# Mutating a minibinder against a minke whale galectin

The target is a galectin, a member of a family of sugar-binding proteins, from the minke whale Balaenoptera acutorostrata. The sequence may cover just one domain. Its site is a largely hydrophobic face of β-strands, bordered by charged side chains and loops.

Target sequence: MQLPSLPVRGPGSSNCPSCMNVPYKTSLPDGFEVGTVMLVLGIVPRGADRFYINLLCSDDPGSETVLHFNPRLDESTVVFNTLKCGEWGPEERGLGIPFQRGQKFHLLLVASKRGFKVVIEDSEYHHFLYRLPPERACVVEVGGDVQLELVEIF

Starting binder, 70 residues: RFDRFAAYLERVAADTDDVAYFEFLYYIFYLAMRMYLDDDDDDDDDDDDDDALIEIEDLYEYYRARNRRF

In silico complex, binder last:
């Protein structure tokens, strides 16, 4: 595959619009309904253990979580789950860890017909079938051991 | 379904002179569309990702040709 390089915006551009606070949180105008796409351009710090993307039903503590996406460099896998009625469901784990400490990445989260497809560096990593309706996700949160250059939701 | 993404892409095309960034976003748009359309389809003979990448490369050349005439 011959793609252009990631955007010319590098690490350490502290006064640029793409340098974002972590944790990053934003509201979803229509929820993360089927057809929604989220693009994340980020950097995994050299000392990183874990970071996450949460699709939350509300901004309140204890909110149900439609998707908990949790790369664990310290476990060499990515954990996916849903928090429903105060309880985590069964974990899903993808094959391997498609992130490297000290490296930039681009990630897509696609709300497909039956589930979230997670695409990392141009390859589908995992397809997480919906356990809660995706349109209930009205808040997106990205946090943990990650530096963010861009988060866009289409 | 992709109306907001397409509109964003059109605004970037109008507002930026960063060819590489525009082409990256265009590729992301195609990749997202391919993933969405291929949801739960058990068509394992389908190399759509490779075809999409070829199409992105063709679009890259078209965009560069137009921009060389500024």

All structures and binding effects here are computational predictions, with no experimental measurements behind them. The binder meets the site mainly through its first two helices, and each variant is built on, and compared with, the best design so far.

## Variant 1: M35L

When M35L is modeled, the complex is destabilized. In the binder's second helix, M35 rests against target V119 and E124, and its backbone hydrogen-bonds to target K117. The leucine variant has no reliable pose, so a poor fit for its branched side chain is only a guess. M35 stays.

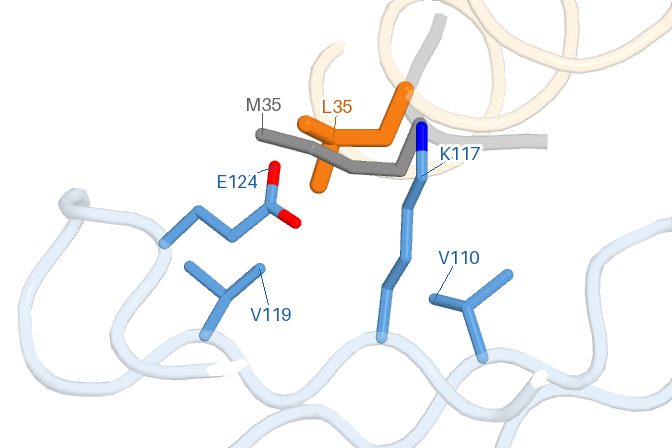
M35L near target V110, K117, V119 and E124, with the old side chain in gray, the new one in orange and target residues in blue. Each close-up shows one of several predicted models, with close polar atoms joined by dashes; the description keeps to bonds found in a majority of the models.

## Variant 2: L31M

Given L31M, the variant is expected to bind less well than the starting design. Binder L31, a helical turn from M35, sits against target L108 and V119. Methionine is also hydrophobic but more flexible, and may fill this spot less snugly, though its placement is uncertain. The mutation is dropped.

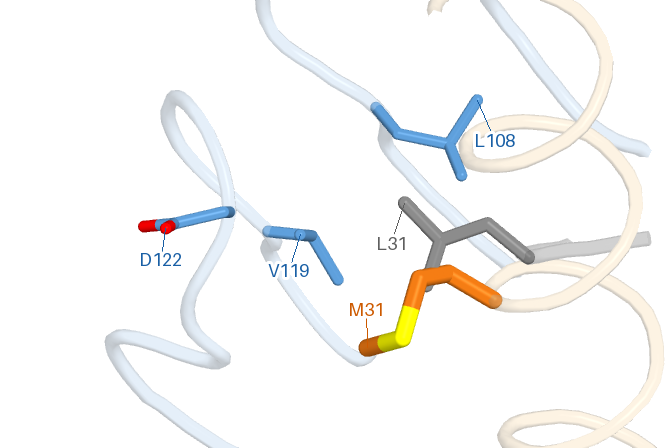
L31M beside target L108, V119 and D122.

## Variant 3: F24L

If F24L goes ahead, the starting design is predicted to remain the better binder. Earlier in the second helix, F24 touches target L6, P7, L41 and H106. No dependable pose emerges for leucine, which may be too small to replace the ring. F24 is kept.

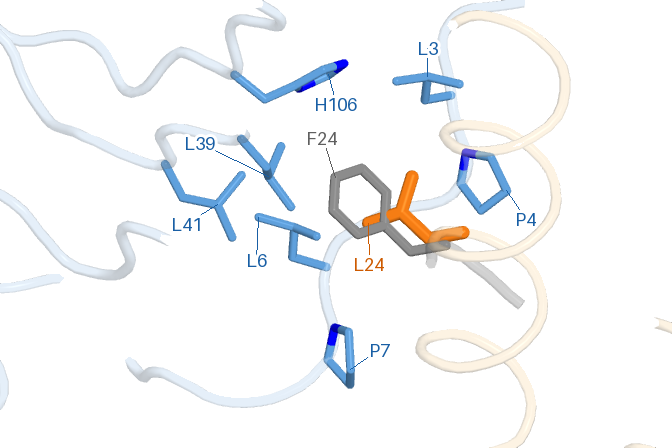
F24L among target residues including L6, P7, L41 and H106.

## Variant 4: D39K

The prediction for D39K: a neutral change. At the end of the second helix, D39 hydrogen-bonds to the backbone of target K113 and R114, whereas lysine finds no lasting partner. Binder D40 gains a salt bridge to target K117, while binder D38 comes close to the like-charged target E124. These shifts may cancel out, and D39 stays.

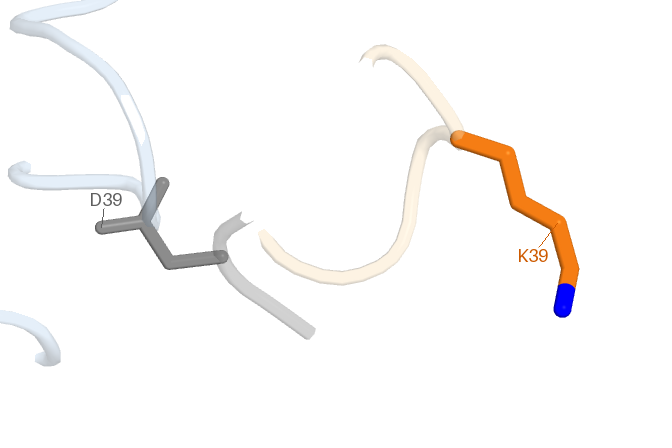
D39K, with the old binder laid onto the new pose and no target residue close enough to draw.

## Variant 5: Y8I

With Y8I, the modeled complex seems more loosely bound. Y8, in the binder's first helix, lies against target E152 and F154. Isoleucine lacks the flat ring that probably suits this surface, but the variant cannot be placed with confidence. It is set aside.

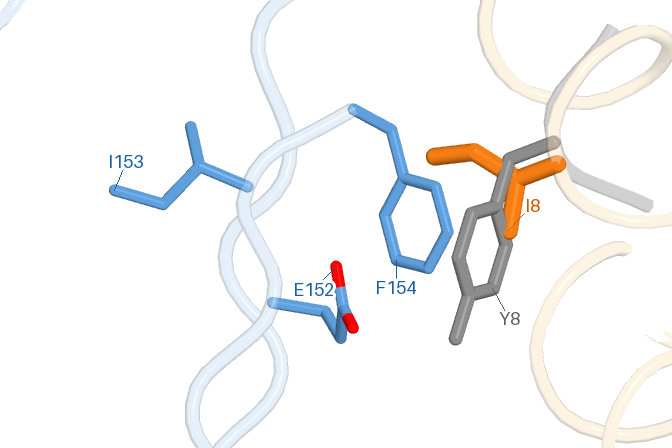
Y8I next to target E152, I153 and F154.

## Variant 6: F5I

Assuming the binder acquires F5I, the complex is predicted to be less stable. F5, also in the first helix, contacts target V37 and F154. The new contacts are uncertain, but the result again suggests that hydrophobicity alone cannot replace a ring near target F154. F5 remains.

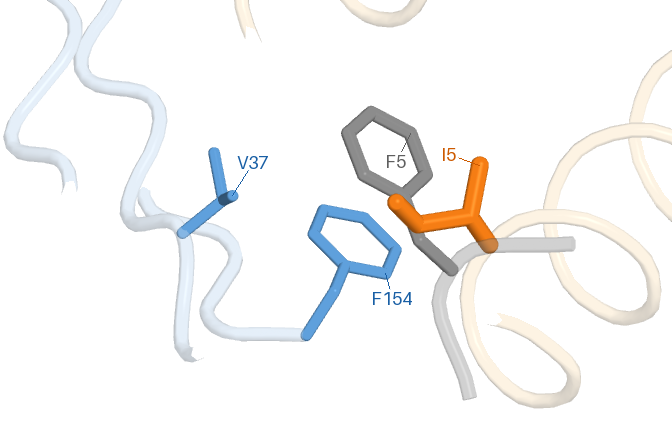
F5I with target V37 and F154.

## Variant 7: I28L

Modeling I28L stabilizes the complex. In the middle of the second helix, isoleucine touches target L39 and L108, while leucine touches target L39 and H106. The two side chains are the same size, so moving the branch point probably improves the fit. This becomes the best design so far.

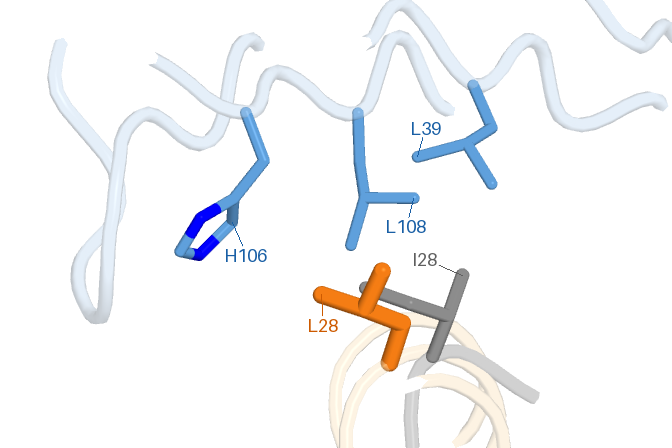
I28L facing target L39, H106 and L108.

## Variant 8: F2V, A20G, L28E and L31V

Given F2V, A20G, L28E and L31V, binding is expected to fall short of the I28L design. Binder positions 2 and 20 lose their hold on target V37 and P4, respectively. The shorter V31 keeps target L108 but no longer reaches V119 or D122. Binder E28 hydrogen-bonds to target H106, but gives up packing on target L39 and brings negative charge near target D122.

Binder Y27 also loses its hydrogen bond to that aspartate. Thinner packing and repulsion could both contribute, and none of these mutations is kept.

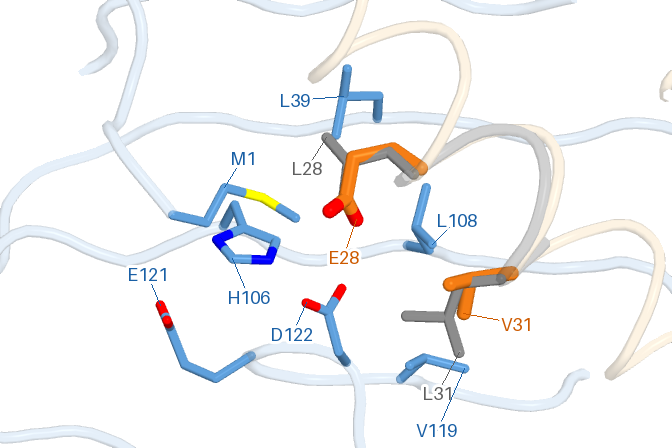
L28E and L31V amid target residues including L39, H106, L108, V119 and D122.

## Variant 9: F2V, F24Y, A32M and D39H

If F2V, F24Y, A32M and D39H go in together, the I28L design is predicted to be the far better binder. Beforehand, binder F2 and A32 touch target V37, binder F24 meets target L3, P4, L41 and H106, and binder D39 bonds to the backbone of target K113. Afterward there is no trustworthy pose. Crowding at position 32 or a buried hydroxyl at 24 is plausible, but neither is isolated, and the set is discarded.

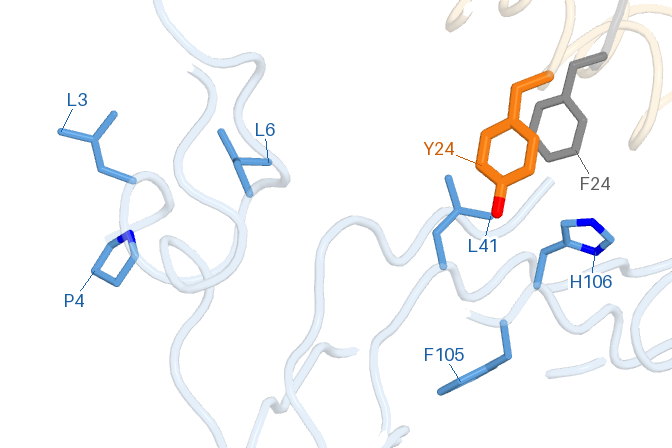
F24Y surrounded by target L3, P4, L6, L41, F105 and H106.

## Variant 10: L31R

The computed verdict on L31R: a setback. Binder L31 currently contacts target L108, V119 and D122. Arginine could in principle pair with the aspartate, but its charge may sit badly beside the hydrophobic residues. The pose is too uncertain to tell, and leucine stays.

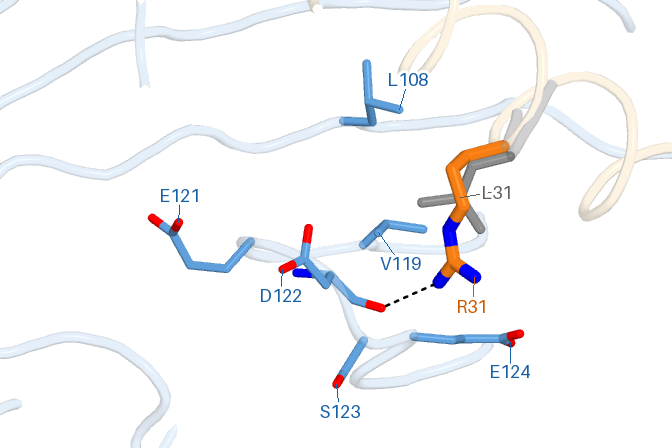
L31R near target residues including L108, V119, D122 and E124.

## Variant 11: R4K

With R4K, the modeled complex seems just as tightly bound. Either side chain leans on target F154 from the first helix, suggesting that a long hydrocarbon stem is enough for this contact. R4 is retained.

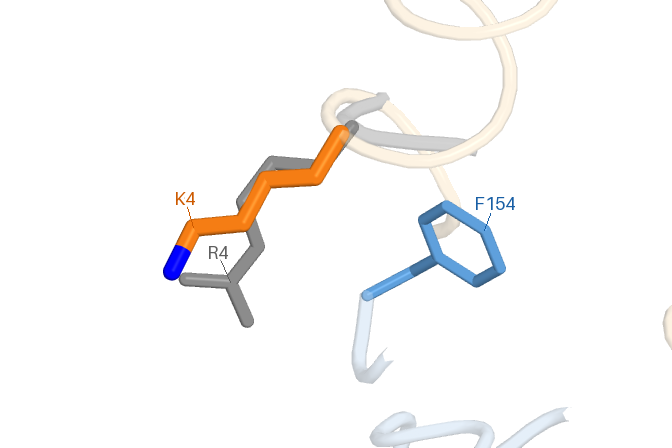
R4K beside target F154.

## Variant 12: L28F, A32L, D38N and D41E

Assuming the binder takes on L28F, A32L, D38N and D41E, the complex is expected to be far less stable. Binder L28 fits against target L39 and H106, and binder A32 against target V37, while the two aspartates only graze target K117 and R114. Enlarging both central side chains may overfill the interface, though the variant has no credible pose to confirm it. The I28L design stands.

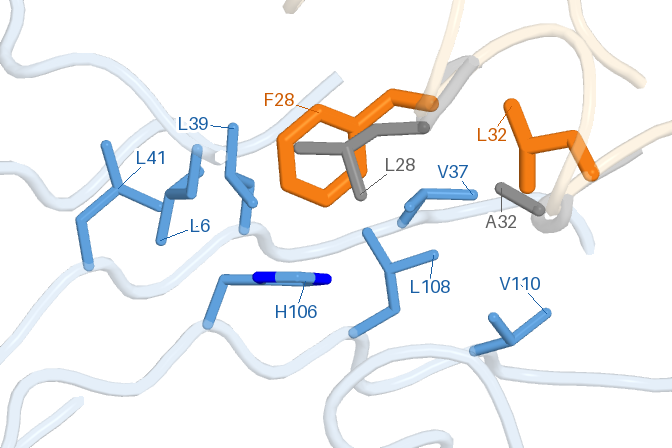
L28F and A32L opposite target residues including V37, L39, H106 and L108.

## Variant 13: Y8F, Y36L, D38E and E57R

When Y8F, Y36L, D38E and E57R are modeled, the complex is greatly stabilized. Binder F8 keeps target E152 and F154 and adds L150. Late in the second helix, L36 retains tyrosine's contacts with target G35, V110 and S112 but lets go of V34. Neither E38 nor the third helix's R57 holds the target steadily, and their predecessors contribute little or no contact.

The whole pose shifts. Binder R11 gains a salt bridge with target E152, and binder F29 and A32 reach target F154 and L108, respectively. Binder F2 and F5 leave target V37, and binder L31 leaves target V119. Trimming the tyrosines may let the helices settle differently, but no single mutation can be credited. All four carry forward.

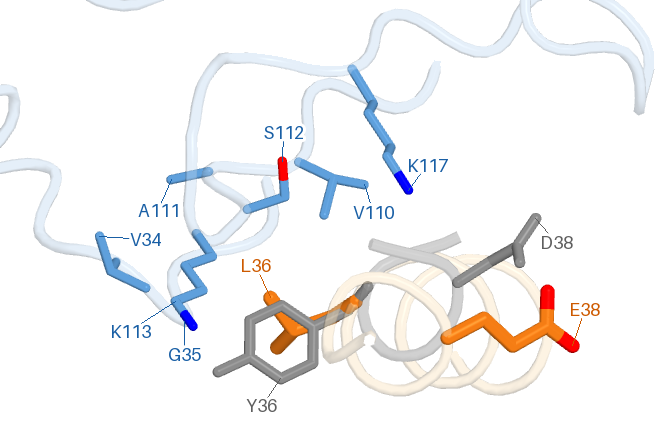
Y36L and D38E with target residues including G35, V110, S112 and K117.

## Variant 14: D40Q

Given D40Q, the variant is expected to bind about as well as the best design so far. D40, in the loop after the second helix, only brushes target K113, and glutamine makes no persistent contact. Binder M35 gains packing on target K117 while binder F24 loses target P4 and L41. The contacts do not make clear why these changes balance, and D40 stays.

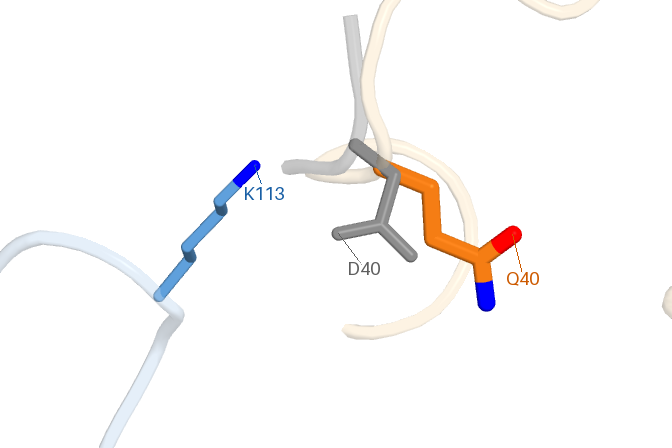
D40Q near target K113.

## Variant 15: L31R

If L31R goes into the current design, predicted binding is about matched. Leucine touches target L108 and D122, whereas arginine engages only the aspartate, adding a salt bridge and a hydrogen bond to its backbone. Those gains may merely offset lost packing, including that of binder Y27 on target D122. The mutation is not adopted.

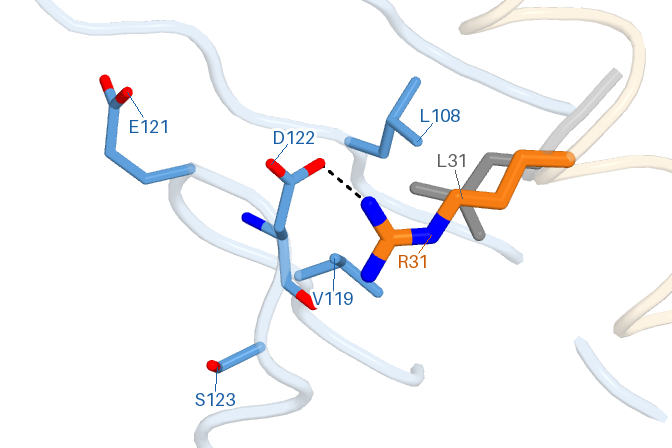
L31R with target L108, V119, E121, D122 and S123.

## Variant 16: M35T

The prediction for M35T: an improvement. Methionine lies against target V119 and E124, with a backbone hydrogen bond to target K117. Threonine instead nestles against target V110 and K117. Elsewhere, binder L25 reaches target L150 and binder F29 reaches target V37, so the smaller side chain may let the helix seat more closely. T35 joins the best design so far.

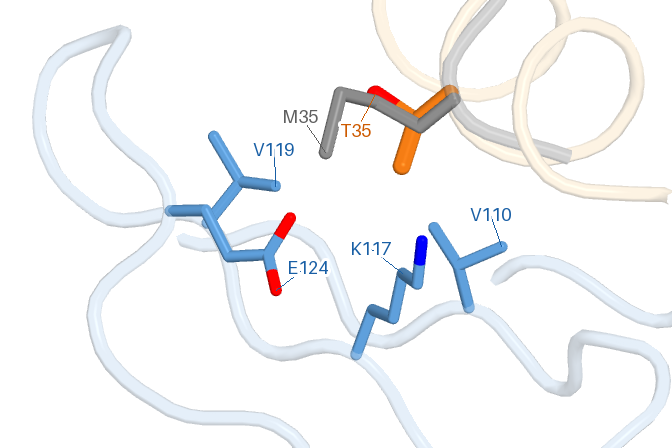
M35T among target V110, K117, V119 and E124.

## Variant 17: L31R

With L31R added to the T35 design, the modeled complex seems more loosely bound. Leucine contacts target L108 and D122. Arginine keeps the former and hydrogen-bonds to the latter's backbone, but forms no salt bridge. Binder L25 and F29 also lose their new contacts with target L150 and V37, which may explain the cost. L31 stays.

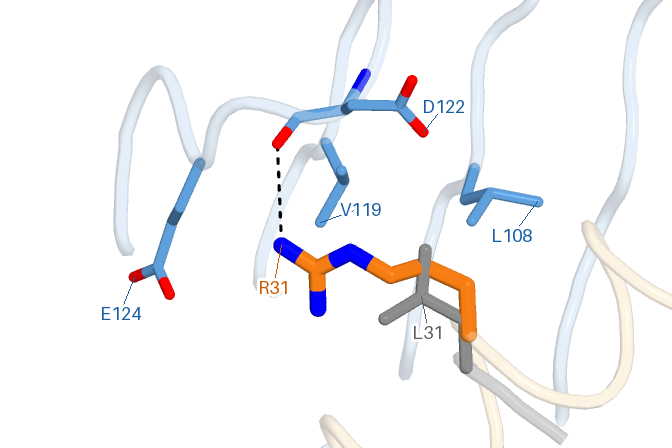
L31R beside target L108, V119, D122 and E124.

## The final design: Y8F, I28L, M35T, Y36L, D38E and E57R

Variant 16 is the best overall. It is predicted to bind far better than the starting design, and its interface is modeled with confidence.

Final sequence: RFDRFAAFLERVAADTDDVAYFEFLYYLFYLAMRTLLEDDDDDDDDDDDDDALIEIRDLYEYYRARNRRF

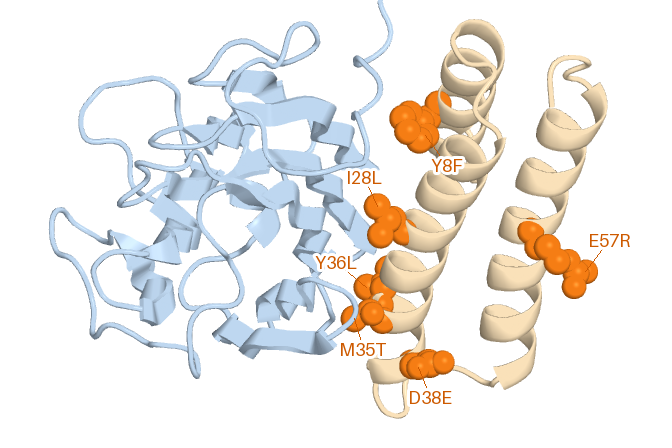
The final complex, with the target in pale blue, the binder in pale orange and side chains that differ from the start as orange spheres.

## What this target wants from a binder

The predictions favor a hydrophobic second helix fitted closely to the target's strands. That means phenylalanine at binder position 24 against target L41 and H106, leucine at 28 against target L39, H106 and L108, and leucine at 31 against target L108 and D122. Further along, the favored design has a small alanine at 32, a compact threonine at 35 and leucine at 36, although 32 and 36 are only changed alongside other positions.

On the first helix, the predictions prefer aromatic rings at 5 and 8, which join binder F29 around target F154. Polar contacts line the edge, where binder R11, Y27 and D39 pair with target E152, D122 and K117, respectively. Binder positions 4, 39 and 40 tolerate the single mutations tried.

The models argue against swapping the rings at 5, 8 or 24 for branched aliphatic side chains, and against leucine at 35 in the starting design. Methionine at 31 weakens predicted binding, and arginine there at best breaks even, depending on the surrounding design. Negative charge at 28 and extra bulk at 28 or 32 also look worth avoiding, though that evidence comes only from combined mutations.